The target is a DUF4286 domain-containing protein from Thermoflavifilum.

Target sequence: MIICNITWNVSTEALERWQNWLRHSWMPVLQQRDVRQLHFCRLLHQPDEGFTFTQQMGVQNMEAYQKLMQRLQPELQEMAQLLGTSVVYFQTVMEEISL

Starting binder sequence: SPLSLEEIIERLIEALEENGGYDADELREEVREIERNSGSGAVQVVIIYLLAKFAAVIAKKIRKGDDVDKAVEQFKDLAKALSENGFLVVLFVN

Here is the predicted structure of the unmutated complex.
């Protein structure tokens, strides 16, 4: 399984609008997809600037990851239009190993 | 030859000190604490934790109107080194 972790830094001023976007645009799309191990977390050790959240999601393979990211592009474009530089984020893509 | 994950972690710490004013010895102690508590997944936790701090430094520079070019370039160089170790990392700045 491929694990995608998204880490978001959200300005204090944009937090409420970003959370509304999550609830109404982002999460409904994820819930309609074949996505596993969906976790949404706030970092316990917050940075000096904004608020940091992480989200993990699992997909079958790299092809499924690429299709998911293509499906999520309209939602990410909406976020960019609404919030601009108030949200900075990065993805970390990893393969799950069996222990 | 590609950098090891340990070398990349050290470079992340140095970049945070340079760009974010972090105390590098305090960051090294935080890394050691994560490693003590995380078992086999410690490396991924450390990398994501340090990358999250670096993204916050970049966010702070953007929101203050500071020049971000050096910090963004360093993030991208470290992301490339991580990708060579099987950690695909992509930064998104609007």
């Amino acid at each position: 399984m491929i694990i995608c972790n998204i880490t978001w830094n959200v300005s204090t001023e944009a937090l409420e609008r970003w959370q509304n976007w999550l609830r109404h645009s982002w999460m409904p799309v994820l819930q309609q997809r074949d996505v596993r191990q969906l976790h949404f977390c706030r970092l316990l050790h917050q940075p000096d600037e904004g608020f940091t959240f992480t989200q993990q999601m699992g997909v079958q393979n790299m092809e499924a990851y690429q299709k998911l990211m293509q499906r999520l592009q309209p939602e990410l474009q909406e976020m960019a239009q609404l919030l601009g530089t108030s949200v900075v984020y990065f993805q970390t893509v990893m393969e799950e190993i069996s222990l | 030859s590609p950098l090891s994950l340990e070398e990349i972690i050290e470079r992340l710490i140095e970049a945070l000190e340079e760009n974010g004013g972090y105390d590098a010895d305090e960051l090294r102690e935080e890394v050691r604490e994560i490693e003590r508590n995380s078992g086999s997944g410690a490396v991924q936790v450390v990398i994501i934790y340090l990358l999250a701090k670096f993204a916050a430094v970049i966010a702070k520079k953007i929101r203050k109107g500071d020049d971000v070019d050096k910090a963004v370039e360093q993030f991208k160089d470290l992301a490339k080194a991580l990708s060579e170790n099987g950690f695909l990392v992509v930064l998104f700045v609007n």

All structures and binding effects described here are computed, and none has been measured.

## Mutant 1

What does F87M, in the loop before the binder's strand, do to the starting design?

Computed binding goes up, and this becomes the working design. Phe87 touched target Met94; Met87 keeps that contact and also reaches target Thr92. A flexible side chain may fit this surface better than a rigid ring.

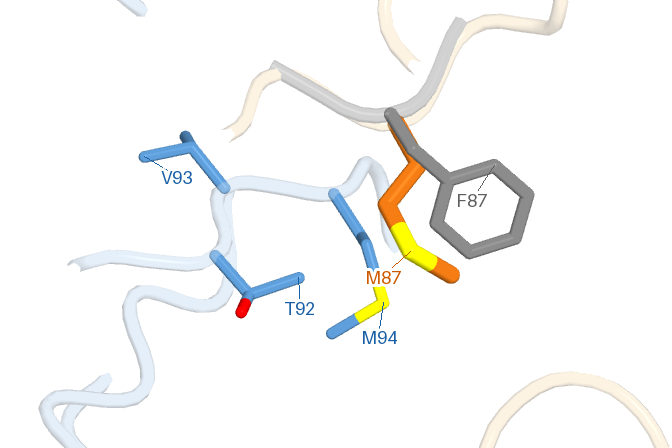
F87M beside target Thr92, Val93 and Met94, with the old side chain gray, the new one orange and target residues blue. In every panel, a dashed line is a polar contact in that particular model; some don't hold up in repeat predictions, and the text doesn't count them.

## Mutant 2

How does F92G, in the binder's strand, fare?

It comes out behind in the prediction and is dropped. Gly92 keeps the backbone hydrogen bond to target Tyr89 but loses the ring's contacts with target Tyr89 and Gln91. Both the lost packing and glycine's weak preference for strands could contribute.

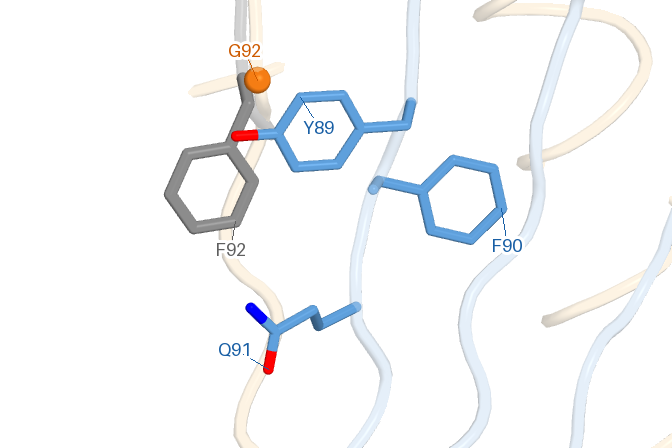
F92G with target Tyr89, Phe90 and Gln91.

## Mutant 3

What follows from pairing L88I and V90T in the strand?

The pair is predicted to be beneficial, and both join the working design. Backbone hydrogen bonds to target Val93 and Gln91 persist, although Ile88 gives up leucine's packing against Val93. The contacts do not explain the gain; isoleucine and threonine both suit strands, but neither mutation is isolated.

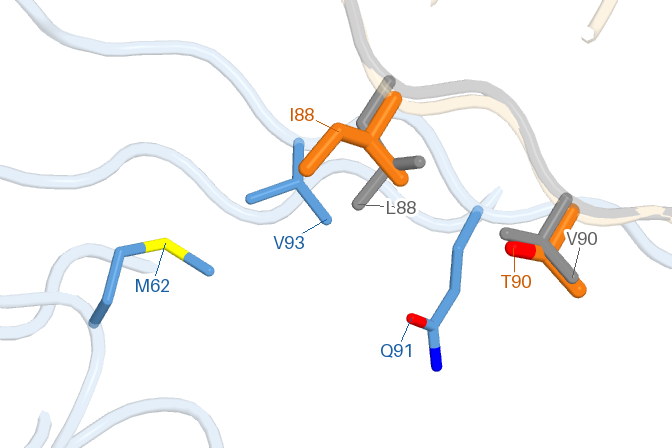
L88I and V90T with target Met62, Gln91 and Val93.

## Mutant 4

What happens when A55L enlarges a side chain in the binder's third helix?

The mutation is predicted to stabilize the complex and is kept. Ala55 reached only target Phe90, whereas Leu55 also meets target Thr7, Trp8, Asn9, Val88 and Tyr89. Leucine probably fills space over these strands, outweighing the contacts lost between binder Ala59 and target Val88 and between binder Asn94 and target Ala80.

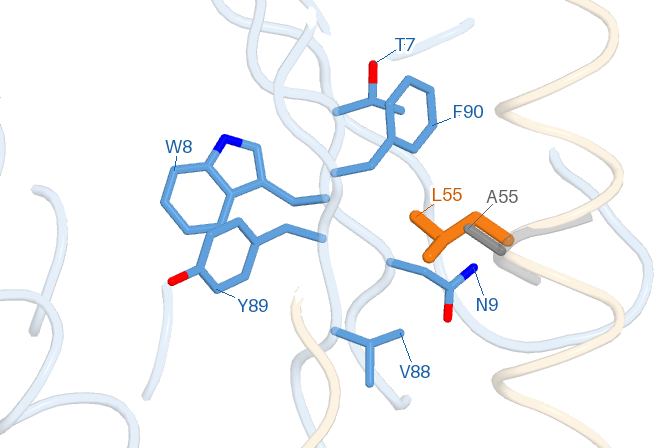
A55L with target Thr7, Trp8, Asn9, Val88, Tyr89 and Phe90.

## Mutant 5

Farther along that helix, what is the effect of R63A?

Computed binding goes down, so Arg63 stays. Arginine made hydrogen bonds to target Asn9 and the backbone of target Thr85 and Ser86, plus a salt bridge to target Glu49. Alanine merely touches Glu49, and losing the polar network is the likely cost.

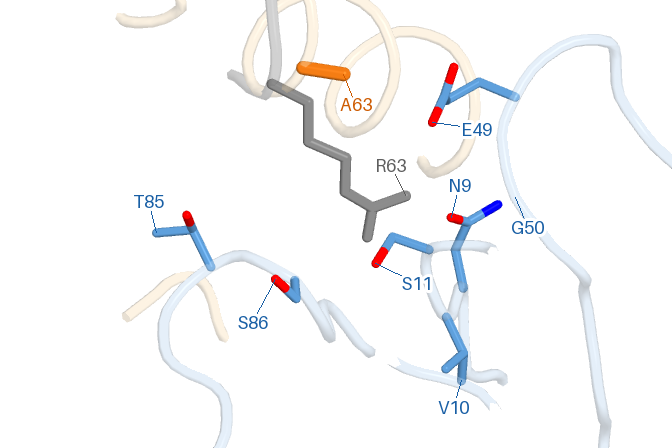
R63A with target Asn9, Ser11, Glu49, Thr85 and Ser86.

## Mutant 6

Does V93L, just past the binder's strand, change the prediction?

It is predicted to be neutral and is not adopted. Either hydrophobic side chain rests against target Val88, and the extra carbon finds no new partner.

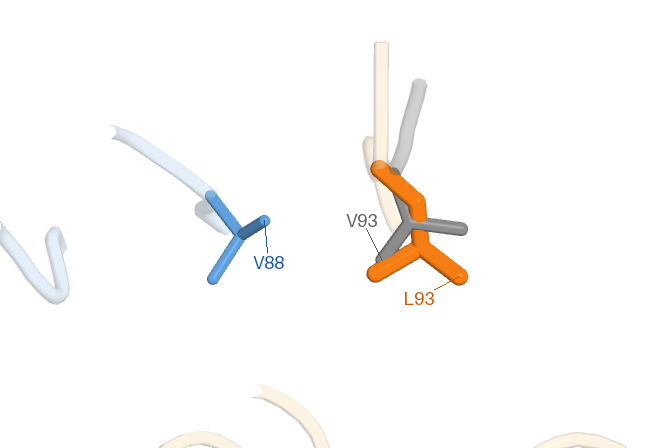
V93L with target Val88.

## Mutant 7

How do Y22L in a loop, A24P in the second helix, and I88D and V89T in the strand fare together?

They come out ahead in the prediction, and all four enter the working design. Binder positions 22 and 24 have no consistent target contact before or after, and Asp88 preserves the backbone bond to target Val93. Where Val89 only grazed the target, Thr89 forms a hydrogen bond with target Thr92, while binder Ile48 loses touch with that residue. The new hydroxyl is a plausible contributor, but the credit cannot be divided.

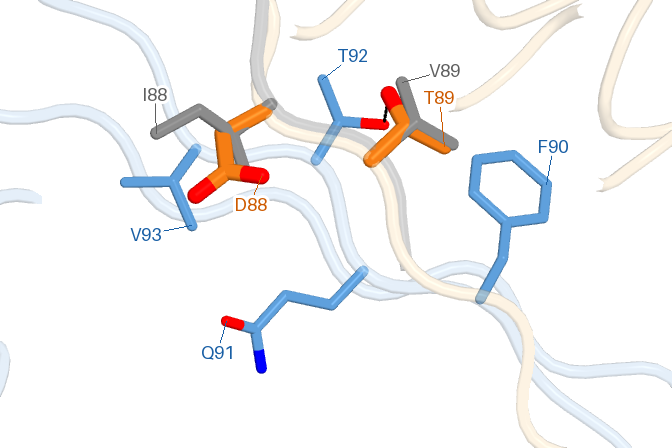
I88D and V89T with target Phe90, Gln91, Thr92 and Val93.

## Mutant 8

What comes of combining L51I, A59I and I62T in the third helix with the reversion M87F?

The set is predicted to be strongly deleterious and is discarded. Binder Leu51, Ala59, Ile62 and Met87 touched target Phe90, Asn9, Thr85 and Thr92, respectively. The mutant cannot be placed reliably on the target, so its contacts are unknown. Added beta-branching might strain the helix, though no single mutation can be blamed.

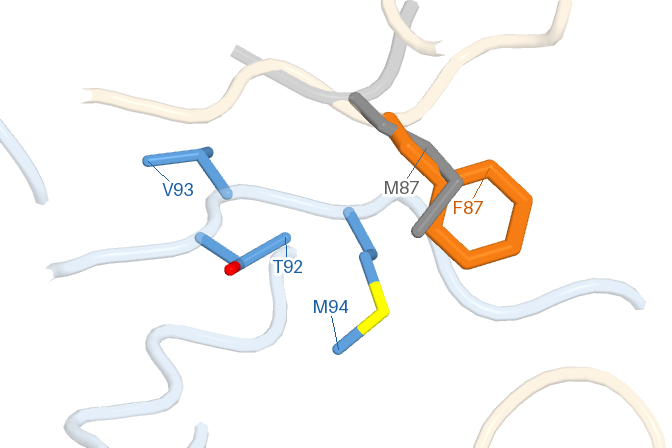
M87F with target Thr92, Val93 and Met94.

## Mutant 9

What do K60R, in the third helix, and D66R, in the following loop, do?

Computed binding stays about level, and neither is kept. Arg60 still touches target Glu49 but lacks lysine's salt bridge to target Asp48. Binder position 66 makes no lasting contact with either charge.

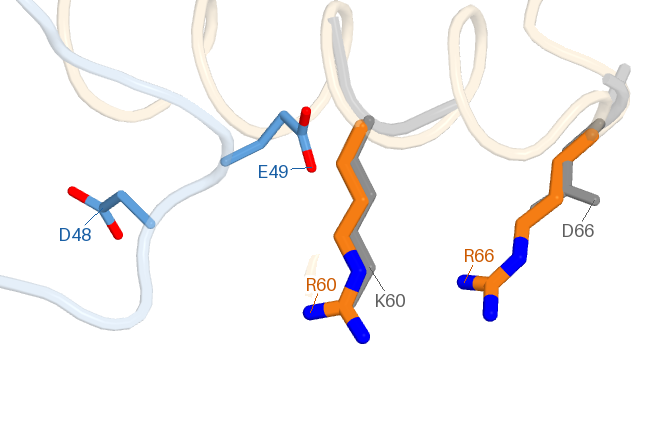
K60R and D66R with target Asp48 and Glu49.

## Mutant 10

How does the design respond to L5M, in the first helix, together with F92N?

The pair is predicted to be neutral and is set aside. Binder position 5 stays out of the interface, while Asn92 keeps both the backbone bond and the packing with target Tyr89, suggesting that a ring is dispensable. Elsewhere, binder Lys53 and Asn94 gain hydrogen bonds to the target backbone, perhaps offsetting the loss of the binder's Lys60 salt bridge and Thr89 hydrogen bond.

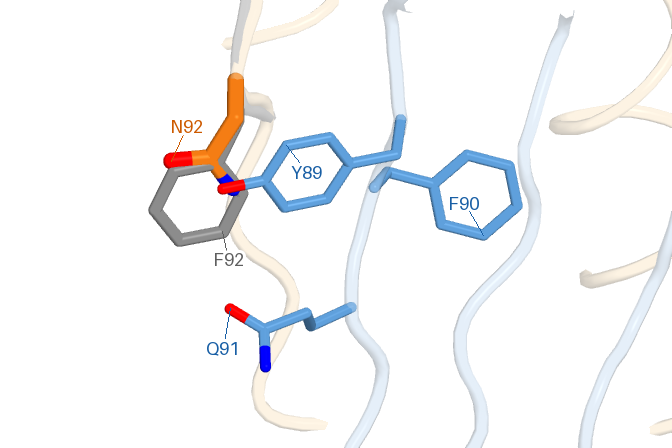
F92N with target Tyr89, Phe90 and Gln91.

## Mutant 11

What if F92N is paired with V93L instead?

This mutant comes out about even in the prediction, leaving the working design unchanged. Binder Asn92 holds on to target Tyr89, and binder Leu93 to target Val88, just as their predecessors did. Added contacts with target Met94 and Ala80 bring no evident advantage.

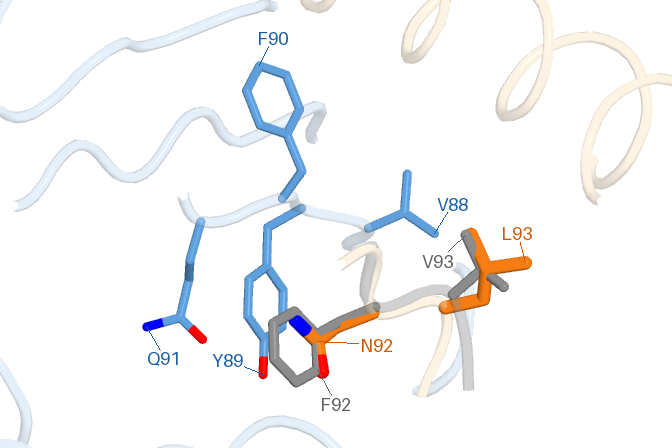
F92N and V93L with target Val88, Tyr89, Phe90 and Gln91.

## Mutant 12

Where do the neighboring strand mutations L91K and F92W leave the design?

Computed binding goes down sharply, and both are dropped. Lys91, like leucine, only brushes target Tyr89 and Phe90. Trp92 lies against Phe90, giving up the backbone bond and packing with Tyr89. The strand pairing appears disturbed, whether by the charge, the larger ring or both.

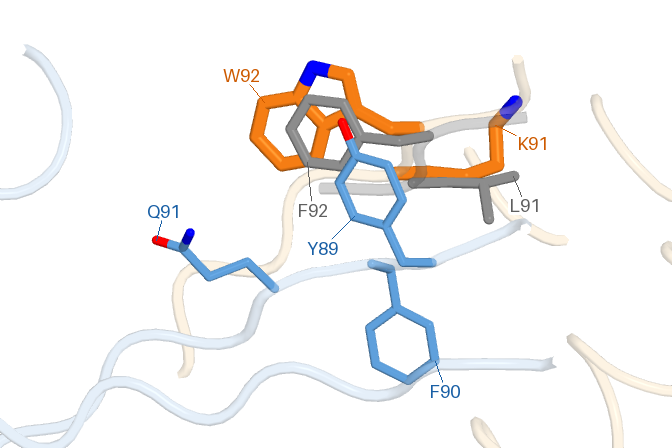
L91K and F92W with target Tyr89, Phe90 and Gln91.

## Mutant 13

What is the result of T89Y in the strand?

It is predicted to destabilize the complex greatly, so the binder keeps Thr89. The tyrosine leans on target Phe90 and Thr92 but loses the hydrogen bond to Thr92. Binder Gln44, Ile48 and Met87 also lose their respective contacts with target Met94, Asn5 and Thr92, with Ile48 now meeting Met94. The bulky ring probably displaces its neighbors.

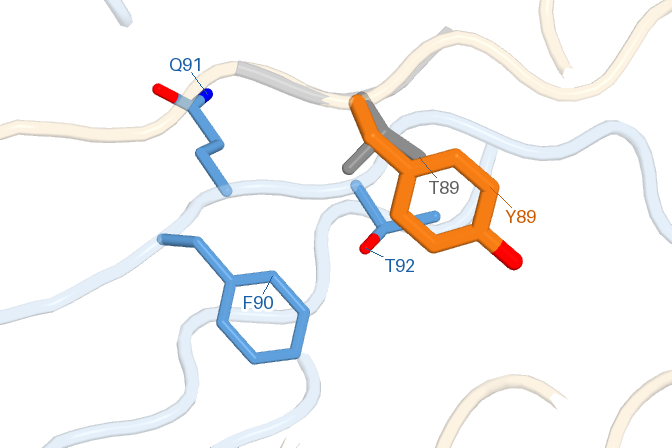
T89Y with target Phe90, Gln91 and Thr92.

## Mutant 14

How does the strand mutation L91R fare alone?

It comes out far behind in the prediction and is rejected. Both side chains scarcely reach target Tyr89 and Phe90, yet the binder's Lys60 salt bridge and Thr89 hydrogen bond disappear. Leucine may help seat the strand against the binder's own core, a role that would poorly suit charged arginine or the earlier lysine.

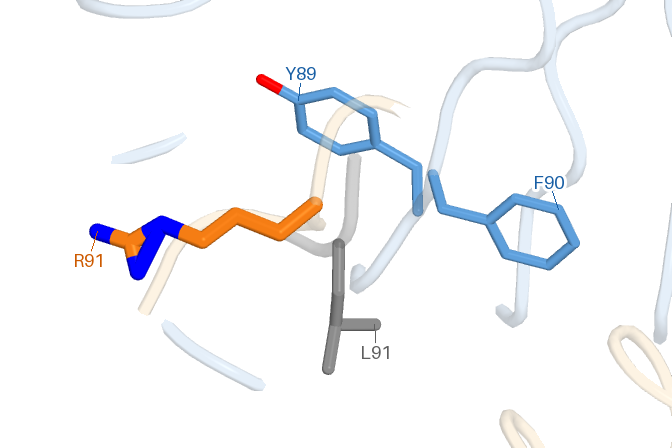
L91R with target Tyr89 and Phe90.

## Mutant 15

What does V93L do by itself in the current working design?

Again it is predicted to be neutral, and the binder keeps valine. Contact with target Val88 persists. Binder Asn94 gains contacts with target Ala80 and Gly84, apparently to little effect.

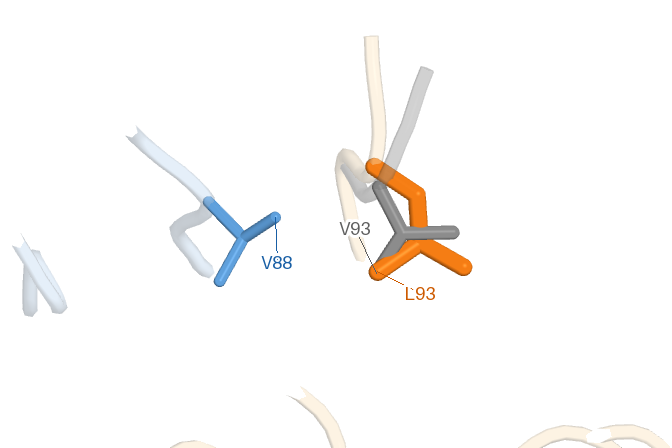
V93L beside target Val88.

## Mutant 16

What happens with G86Y, in the loop before the strand, plus F92T?

The pair is predicted to be deleterious and is not carried forward. Gly86 skimmed target Val93 and Met94, whereas Tyr86 finds no stable partner. Binder Thr92 retains the backbone bond and packing with target Tyr89, but binder Thr89 loses its hydrogen bond. The loop may need glycine's flexibility, although either mutation could be responsible.

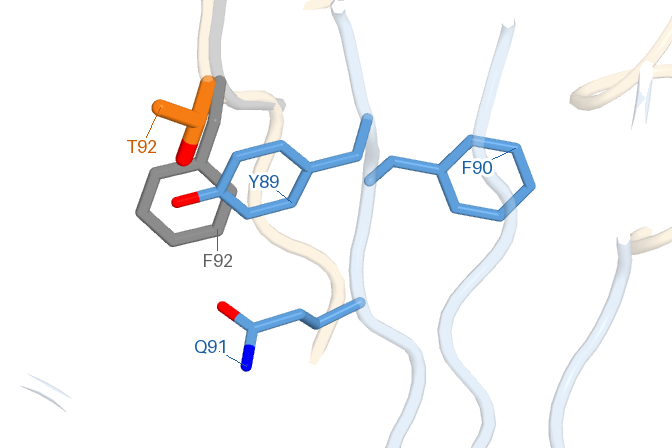
F92T with target Tyr89, Phe90 and Gln91.

## Mutant 17

What is the effect of K60R on its own?

Computed binding is essentially unchanged, and Lys60 stays. Arginine again keeps the contact with target Glu49 and loses the salt bridge to target Asp48, which suggests that this bridge contributes little.

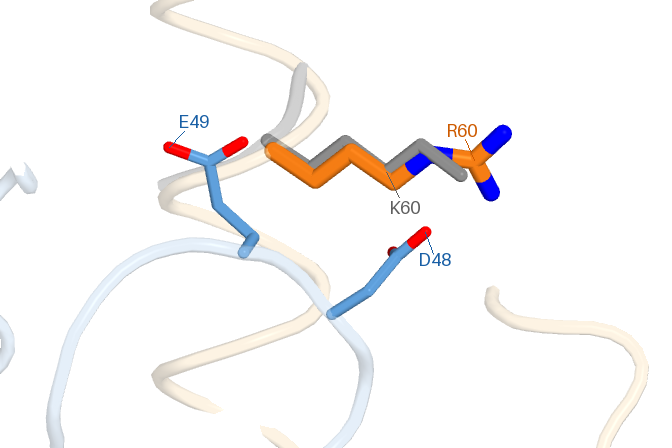
K60R with target Asp48 and Glu49.

## Mutant 18

How does A56R, in the third helix, fare alongside L91V, F92L and V93L?

The combination falls far behind in the prediction and is discarded. Arg56 trades alanine's contact with target Pro47 for one with target Gln46 and a salt bridge to target Asp48. Binder Val91 and Leu93 touch the target much as before, but Leu92 loses the backbone bond to target Tyr89, and binder Thr89 loses its hydrogen bond. Weaker strand pairing may outweigh the new salt bridge, though the cause is not isolated.

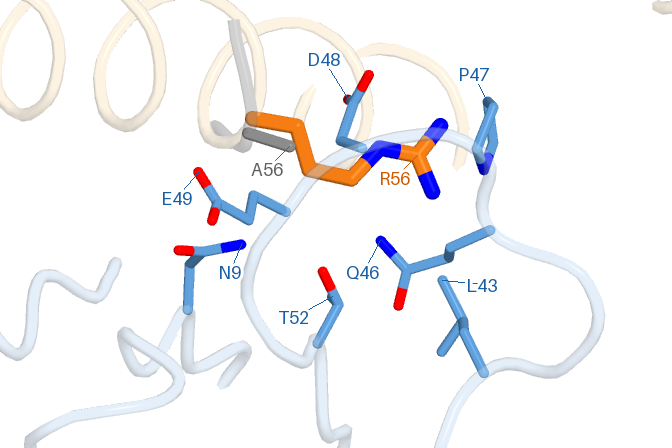
A56R with target Gln46, Pro47, Asp48 and Glu49.

## The resulting design

The best design overall is mutant 7, which comes out far ahead of the start in the prediction. Relative to the start, it carries Y22L, A24P, A55L, F87M, L88D, V89T and V90T.

Final binder sequence: SPLSLEEIIERLIEALEENGGLDPDELREEVREIERNSGSGAVQVVIIYLLAKFLAVIAKKIRKGDDVDKAVEQFKDLAKALSENGMDTTLFVN

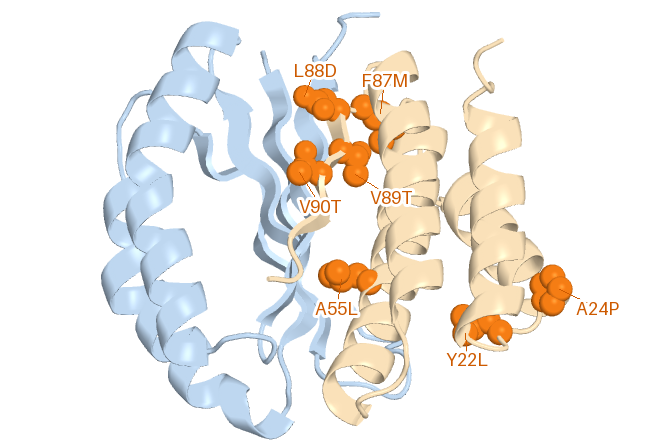
The final complex, with the target pale blue, the binder pale orange and side chains that differ from the start as orange spheres.

## What this target wants

The predictions favor a binder strand paired with the target's strand, through backbone hydrogen bonds from binder positions 88, 90 and 92 to target Val93, Gln91 and Tyr89. In and beside this binder strand, they favor flexible methionine at 87, small hydrogen-bonding threonine at 89, and hydrophobic leucine at 91, despite its scant target contact. Polar side chains are accepted at 88 and 90, phenylalanine or asparagine at 92, and valine or leucine at 93.

On the binder's third helix, the predictions favor leucine at 55 to cover the surface around target Phe90, which binder Leu51 and Phe75 also touch. They favor arginine at 63 to engage target Asn9, Glu49 and the backbone of Thr85 and Ser86. Lysine and arginine serve about equally at binder position 60.

In the binder, the predictions argue against alanine at 63, a bulky ring at 89, positive charge at 91, glycine at 92, and combinations that break the backbone pairing.